Editing a minibinder against a bacterial Fis-like protein

The target was a putative Fis-like DNA-binding protein from bacteria: MLTKECPLGGQLTNPQVSETQTLRDSVERSMNNYFAHLDGQDVTDVYDMVLSEVEAPLLETVMAYVKGNQTKASVLLGLNRGTLRKKLKQYGLL

The starting design was a helical minibinder of 87 residues: SEARLQKIKPTFLFLLVLASEEPAAQSNPAIMREIEALMRENNALDLSSPSAARKLKRLIRRAYRLNKKAGASRSILRGMKMAEARV

Here is the predicted structure of the unmutated complex.
């Protein structure tokens, strides 16, 4: 608890736990929620499913930051231009 | 093809889970109930049925319209459009 404030009686406030959640906590919560809703269904390729849902907004945000400049985006992301272009096509960002 | 639907159906469930976690759904029980109904309908969909693709596409379109009206993030709406296009 990133600080709790107790009313009266005492004094507590403390705490401090921020309501802000990290990306890591969000992934954990979403995956646990997903598994709970599968209701016993078999699934495959969850690795690619989850990573693509993160990768799409990552690429979209980076492309906006560099104002569409694929060369700058490739340097910033650490991907060669061919790989970047393939991913942009995959996610409908071209 | 049924193989394509076998990949899209679980991805759509994941998108519904992400949508249920957005502030609009968390603060509006009617939106949350509709998302949960979509999850149940998606889970019940028989992918071997000849109408499976049409039914899945309709579920995704319903989810998109619901979440667009609710003000869901661009990321969620994009994911649903991409899933619909894959069907």

At the site, binder helix 1 laid Leu13, Phe14 and Val17 across a largely nonpolar target patch that included Met31, Tyr34, Leu38, Met49 and Val50. Polar target residues such as Ser30, Asn33 and Glu53 bordered it. Binder helix 3 met the target's His37 and Gln41, while helix 5 reached its Glu60 and Tyr91. All structures and outcomes here were computed, and none was measured.

The starting design served as the first baseline, meaning the best design so far, on which each variant was built and against which it was judged. S20A left computed binding about the same. Binder Ser20 had only grazed target Asn33, and alanine made no lasting contact, so the hydroxyl seemed dispensable. Binder Glu21 gained a salt bridge to target Arg29, but the edit was not kept.

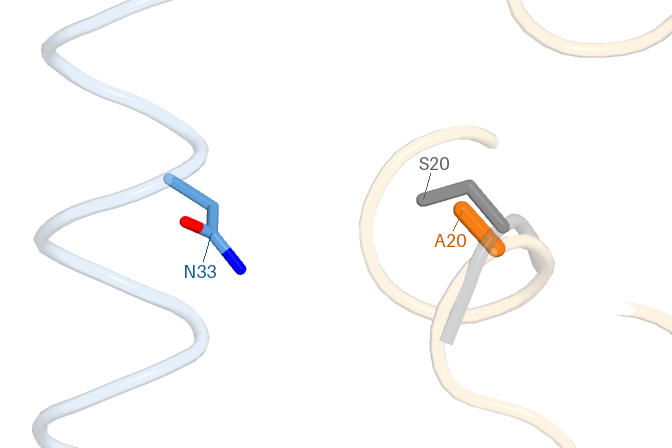
S20A is shown beside target Asn33, with the old side chain gray, the new one orange and target residues blue. Here and below, any dashes link polar atoms that lie close in one sampled model; only those that persist from model to model count as bonds in the text.

E21Q also performed on a par with the baseline in silico. Glutamine preserved the hydrogen bonds that binder Glu21 had made to target Ser30 and Asn33. Both partners are uncharged, which may explain why a neutral amide of the same reach could stand in for the acid.

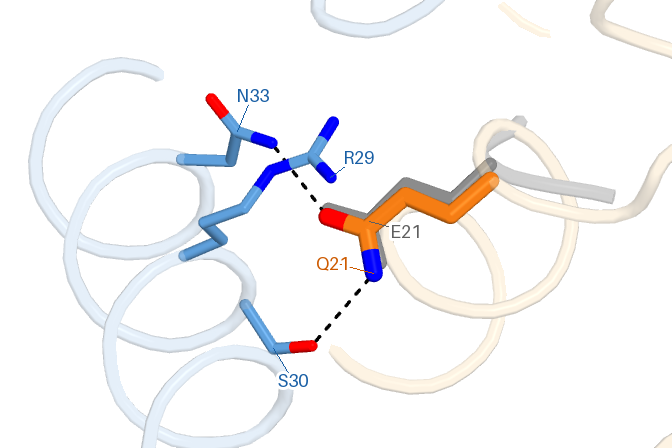
E21Q is shown with target Arg29, Ser30 and Asn33.

Together, P10I and F14V were predicted to destabilize the complex severely. In the baseline, the backbone of binder Pro10 hydrogen-bonded to target Tyr34, and the Phe14 ring sat among target Met31, Tyr34, Met49, Val50 and Glu53. The variant could not be placed reliably on the target. Losing the ring was a plausible cause, though the pairing left each edit's share unknown.

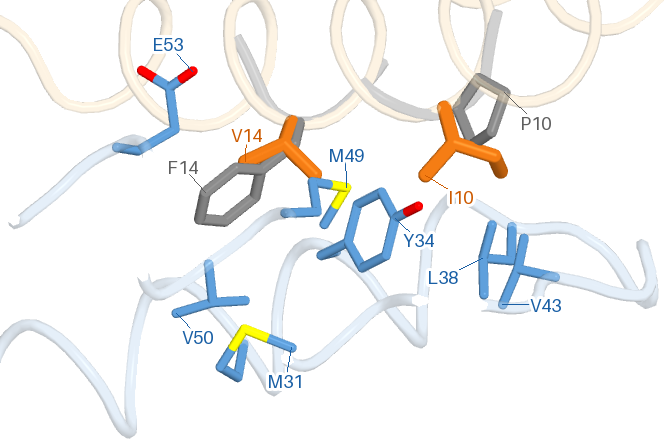
P10I and F14V are laid onto the earlier design's pose, near target Tyr34, Val43, Met49 and Val50.

The variant carrying R58S and I76A outperformed the baseline in silico, and both edits were carried forward. Neither position, in binder helices 4 and 5 respectively, held a steady contact with the target before or after, so the contacts did not explain the gain.

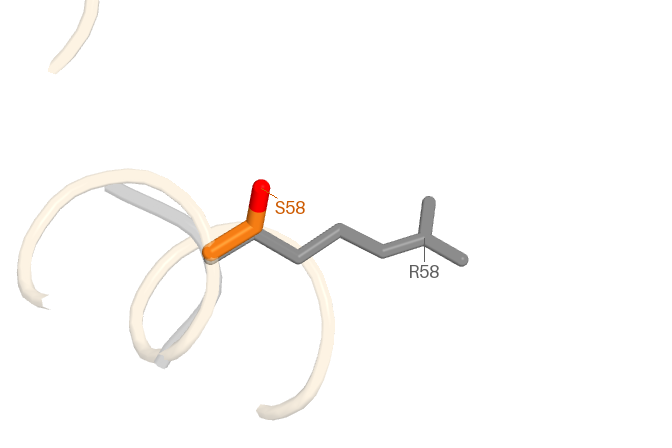
R58S is shown with no target residue close enough to draw.

With L13F and M39V, computed binding went down sharply. Phenylalanine still lay against target Tyr34, His37 and Leu38, as binder Leu13 had, but valine in helix 3 lost the contact Met39 had made with target His37. The binder also lost the Pro10 hydrogen bond to target Tyr34, along with the packing of Leu15 against target Glu53 and Val17 against target His37. A bulkier ring, a shorter helix 3 side chain or both may have shifted how helix 1 sat.

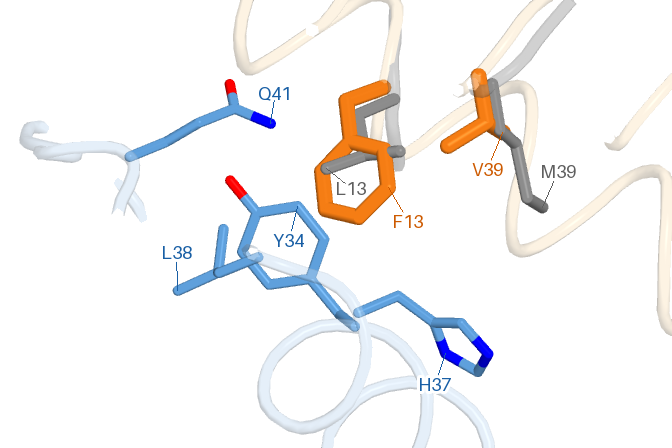
L13F and M39V are shown with target Tyr34, His37, Leu38 and Gln41.

K9H made no appreciable difference to predicted binding. Lysine and histidine at this helix 1 position each merely brushed target Gln41, so there was probably little to gain or lose. The baseline stayed as it was.

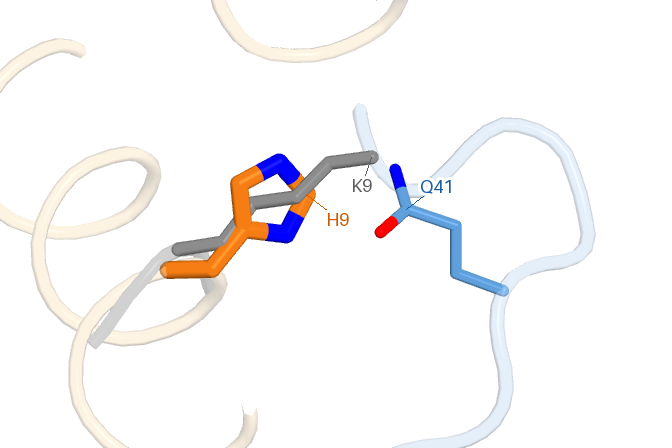
K9H is shown beside target Gln41.

Combining L13G with E21Y gave a variant that underperformed badly in silico and had no dependable bound arrangement. Glycine removed the side chain that had rested on target Tyr34, His37 and Leu38, and it also tends to loosen helices. Tyrosine put a large ring where binder Glu21 had hydrogen-bonded to target Ser30 and Asn33. Either edit could have done the damage.

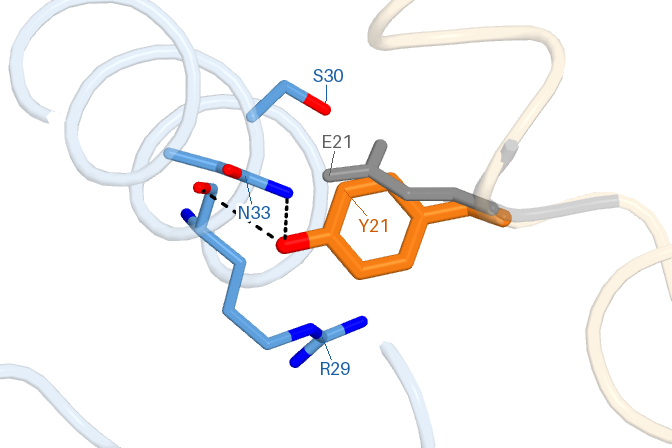
E21Y is shown with target Arg29, Ser30 and Asn33.

E21N and M39Q lowered computed binding. The shorter asparagine kept the hydrogen bond to target Ser30 but lost the one to Asn33, while glutamine replaced methionine's packing on target His37 with a hydrogen bond. Binder Val17 also traded target His37 for Ser30. Since glutamine had been tolerated at position 21, reach may have mattered there, although M39Q could also have contributed.

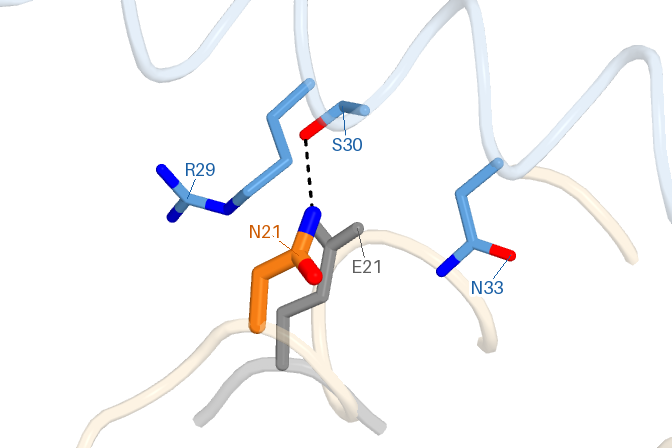
E21N is shown with target Arg29, Ser30 and Asn33.

A83L was predicted to stabilize the complex, and it joined R58S and I76A in the baseline. Neither alanine nor leucine at this helix 5 position steadily touched the target. The larger side chain might have improved the binder's own packing, but the interface contacts offered no explanation.

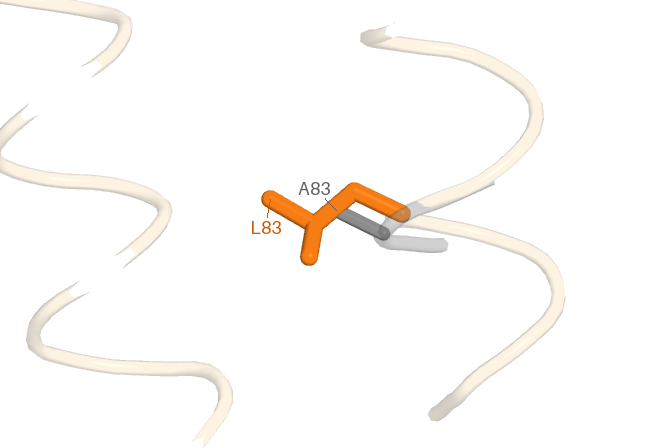
A83L is shown with no target residue within drawing range.

Computed binding fell with K9H and F14W. Binder His9 again only skimmed target Gln41. Tryptophan kept all the partners of binder Phe14, reached target Ser30 and added a hydrogen bond to the backbone of target Met49. Because K9H alone had been neutral on an earlier baseline, tryptophan was the likelier cause. Binder Leu15 lost its contact with target Glu53, suggesting that the larger ring won its extra contacts at the expense of the surrounding fit.

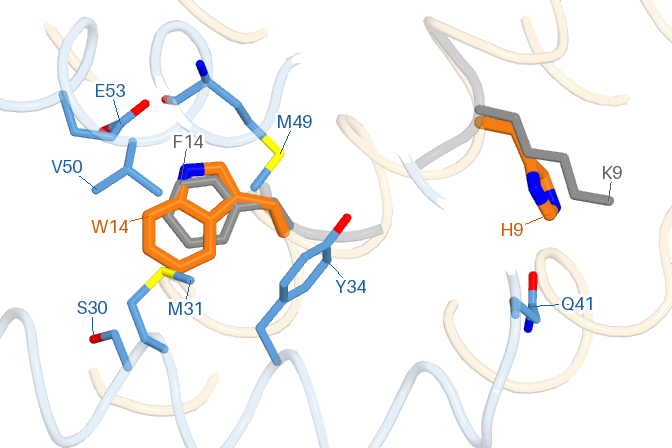
F14W and K9H are shown with target residues including Ser30, Tyr34, Gln41, Met49 and Glu53.

V17M underperformed the baseline in silico. Binder Val17 had nestled against target Asn33, Tyr34 and His37, whereas methionine gave up His37 and touched Ser30. A long, flexible side chain apparently suited this spot less well than a compact, branched one.

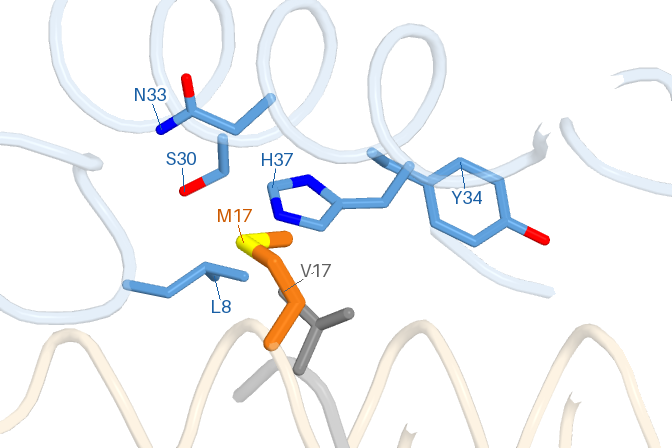
V17M is shown with target Leu8, Ser30, Asn33, Tyr34 and His37.

On its own, F14V sent computed binding steeply down. Valine still touched target Tyr34 and Met49 but no longer reached Met31, Val50 or Glu53. Hydrogen bonds gained from binder Asn43 to the target's His37 backbone and from binder Ser75 to target Glu60 did not compensate. The small side chain probably left the nonpolar patch underfilled, which could also account for the earlier result with P10I.

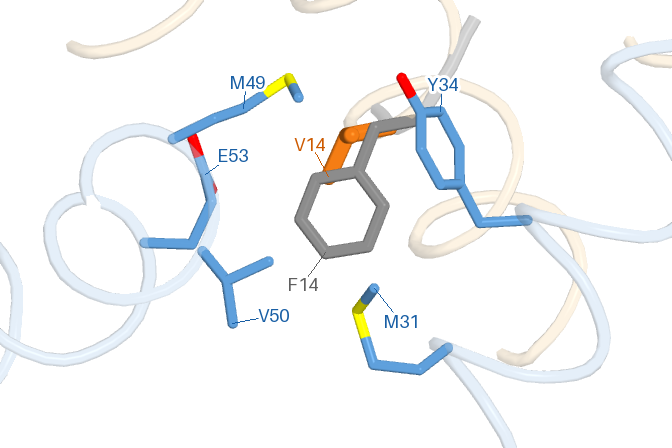
F14V is shown with target Met31, Tyr34, Met49, Val50 and Glu53.

The pair L15K and L18V roughly matched the baseline in silico and was not kept. Both binder leucines had leaned on target Glu53. Lysine formed a salt bridge with that acid, while valine made only glancing contact with it and with target Ser30. Elsewhere, binder Val17 moved from target His37 to Ser30, binder Glu21 met target Arg29, and binder Asn43 hydrogen-bonded to the target's His37 backbone. The new charge pair and the lost packing may have offset each other.

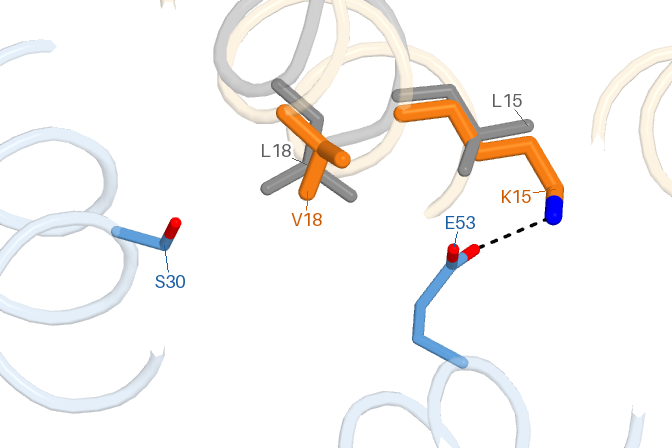
L15K and L18V are shown with target Ser30 and Glu53.

Predicted stability held steady with P10V and N43Q, so the baseline stood. Binder Val10 retained the backbone hydrogen bond to target Tyr34 and the contact with Val43, and also reached Leu38. In helix 3, glutamine hydrogen-bonded to the backbone of target His37 in place of Gln41. Proline thus appeared replaceable by another small nonpolar residue.

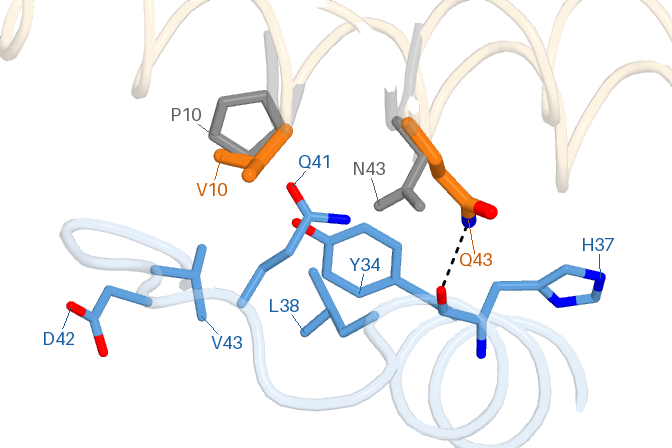
P10V and N43Q are shown with target Tyr34, His37, Leu38, Gln41, Asp42 and Val43.

F14N was predicted to destabilize the complex greatly, and no trustworthy binding position emerged. A small polar amide was presumably a poor substitute for the binder's ring among target Met31, Tyr34, Met49 and Val50, since burying an amide is costly unless its hydrogen bonds are satisfied.

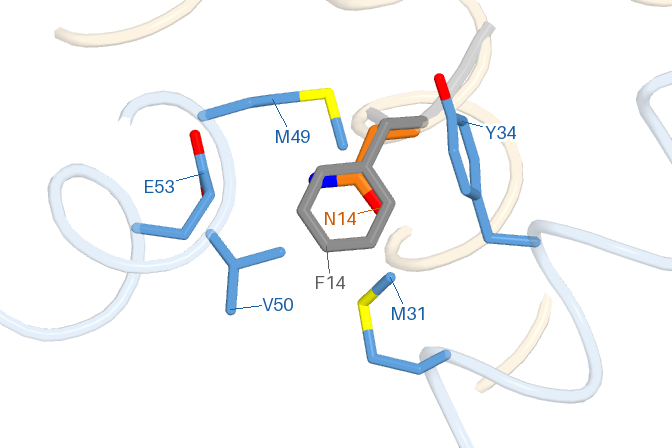
F14N is shown with target Met31, Tyr34, Met49, Val50 and Glu53.

With E2I and L15K, computed binding went up, and both edits entered the baseline. Binder Lys15 again replaced leucine's packing against target Glu53 with a salt bridge, this time with binder Leu18 intact. Position 2 had no stable target contact as either glutamate or isoleucine. The charge pair was an appealing explanation, but neither edit was tried alone, so the credit could not be assigned.

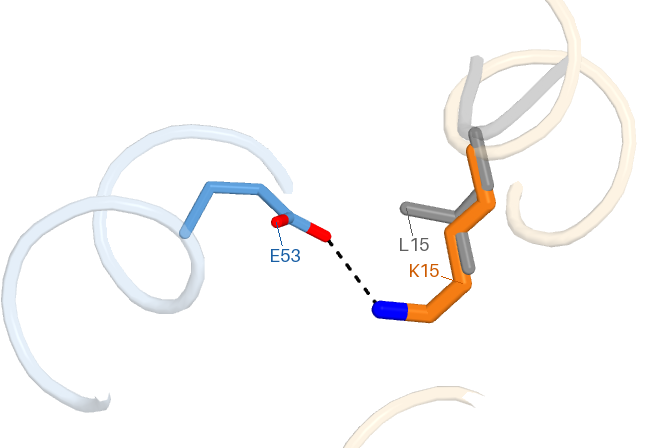
L15K is shown beside target Glu53.

F14L with V17T left computed binding essentially unchanged and was not adopted. Leucine held on to target Tyr34, Met49 and Val50 while giving up Met31 and Glu53. Threonine, similar in shape to valine, kept target Tyr34 and His37 but lost Asn33. Unlike valine at position 14, leucine still reached target Val50, suggesting that sufficient nonpolar bulk mattered more than an aromatic ring.

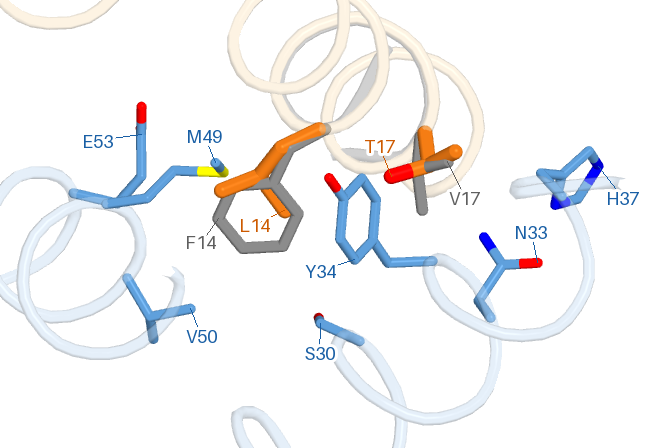
F14L and V17T are shown with target residues including Asn33, Tyr34, His37, Met49 and Val50.

The best design overall carried E2I, L15K, R58S, I76A and A83L, had a confidently predicted interface, and far outperformed the starting design in silico: SIARLQKIKPTFLFKLVLASEEPAAQSNPAIMREIEALMRENNALDLSSPSAARKLKSLIRRAYRLNKKAGASRSALRGMKMLEARV

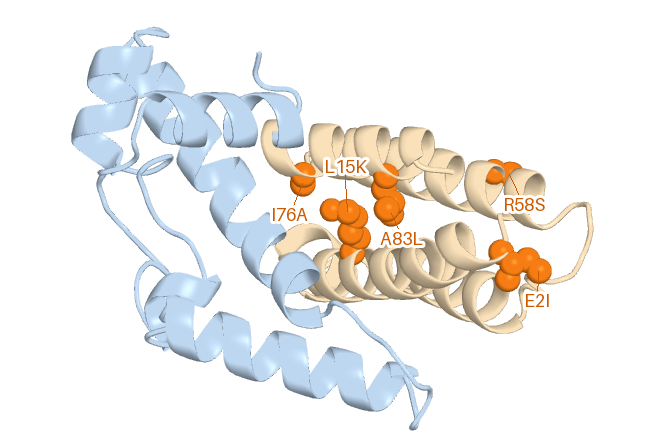
The final complex is shown with the target pale blue, the binder pale orange and the side chains that differ from the start as orange spheres.

Against this target, the predictions favored an interface carried by binder helix 1, with a substantial nonpolar side chain at position 14 facing target Tyr34, Met49 and Val50. Phenylalanine served, as did leucine alongside V17T. Around it they favored leucine at 13, a compact branched residue at 17, and glutamate or glutamine at 21 to reach target Ser30 and Asn33. Target Glu53 was best met by binder Lys15 with Leu18 retained, though lysine's own contribution was never isolated.

Further contacts in the final model came from binder Lys7 with target Thr44 and Asp45, binder Met39 with target His37, binder Arg78 with target Glu60, and binder Met82 with target Tyr91. Positions without steady target contact also yielded predicted gains. The predictions disfavored valine, asparagine and probably tryptophan at binder position 14, methionine at 17, and the paired edits that resized Leu13, replaced Met39 or put asparagine or tyrosine at 21.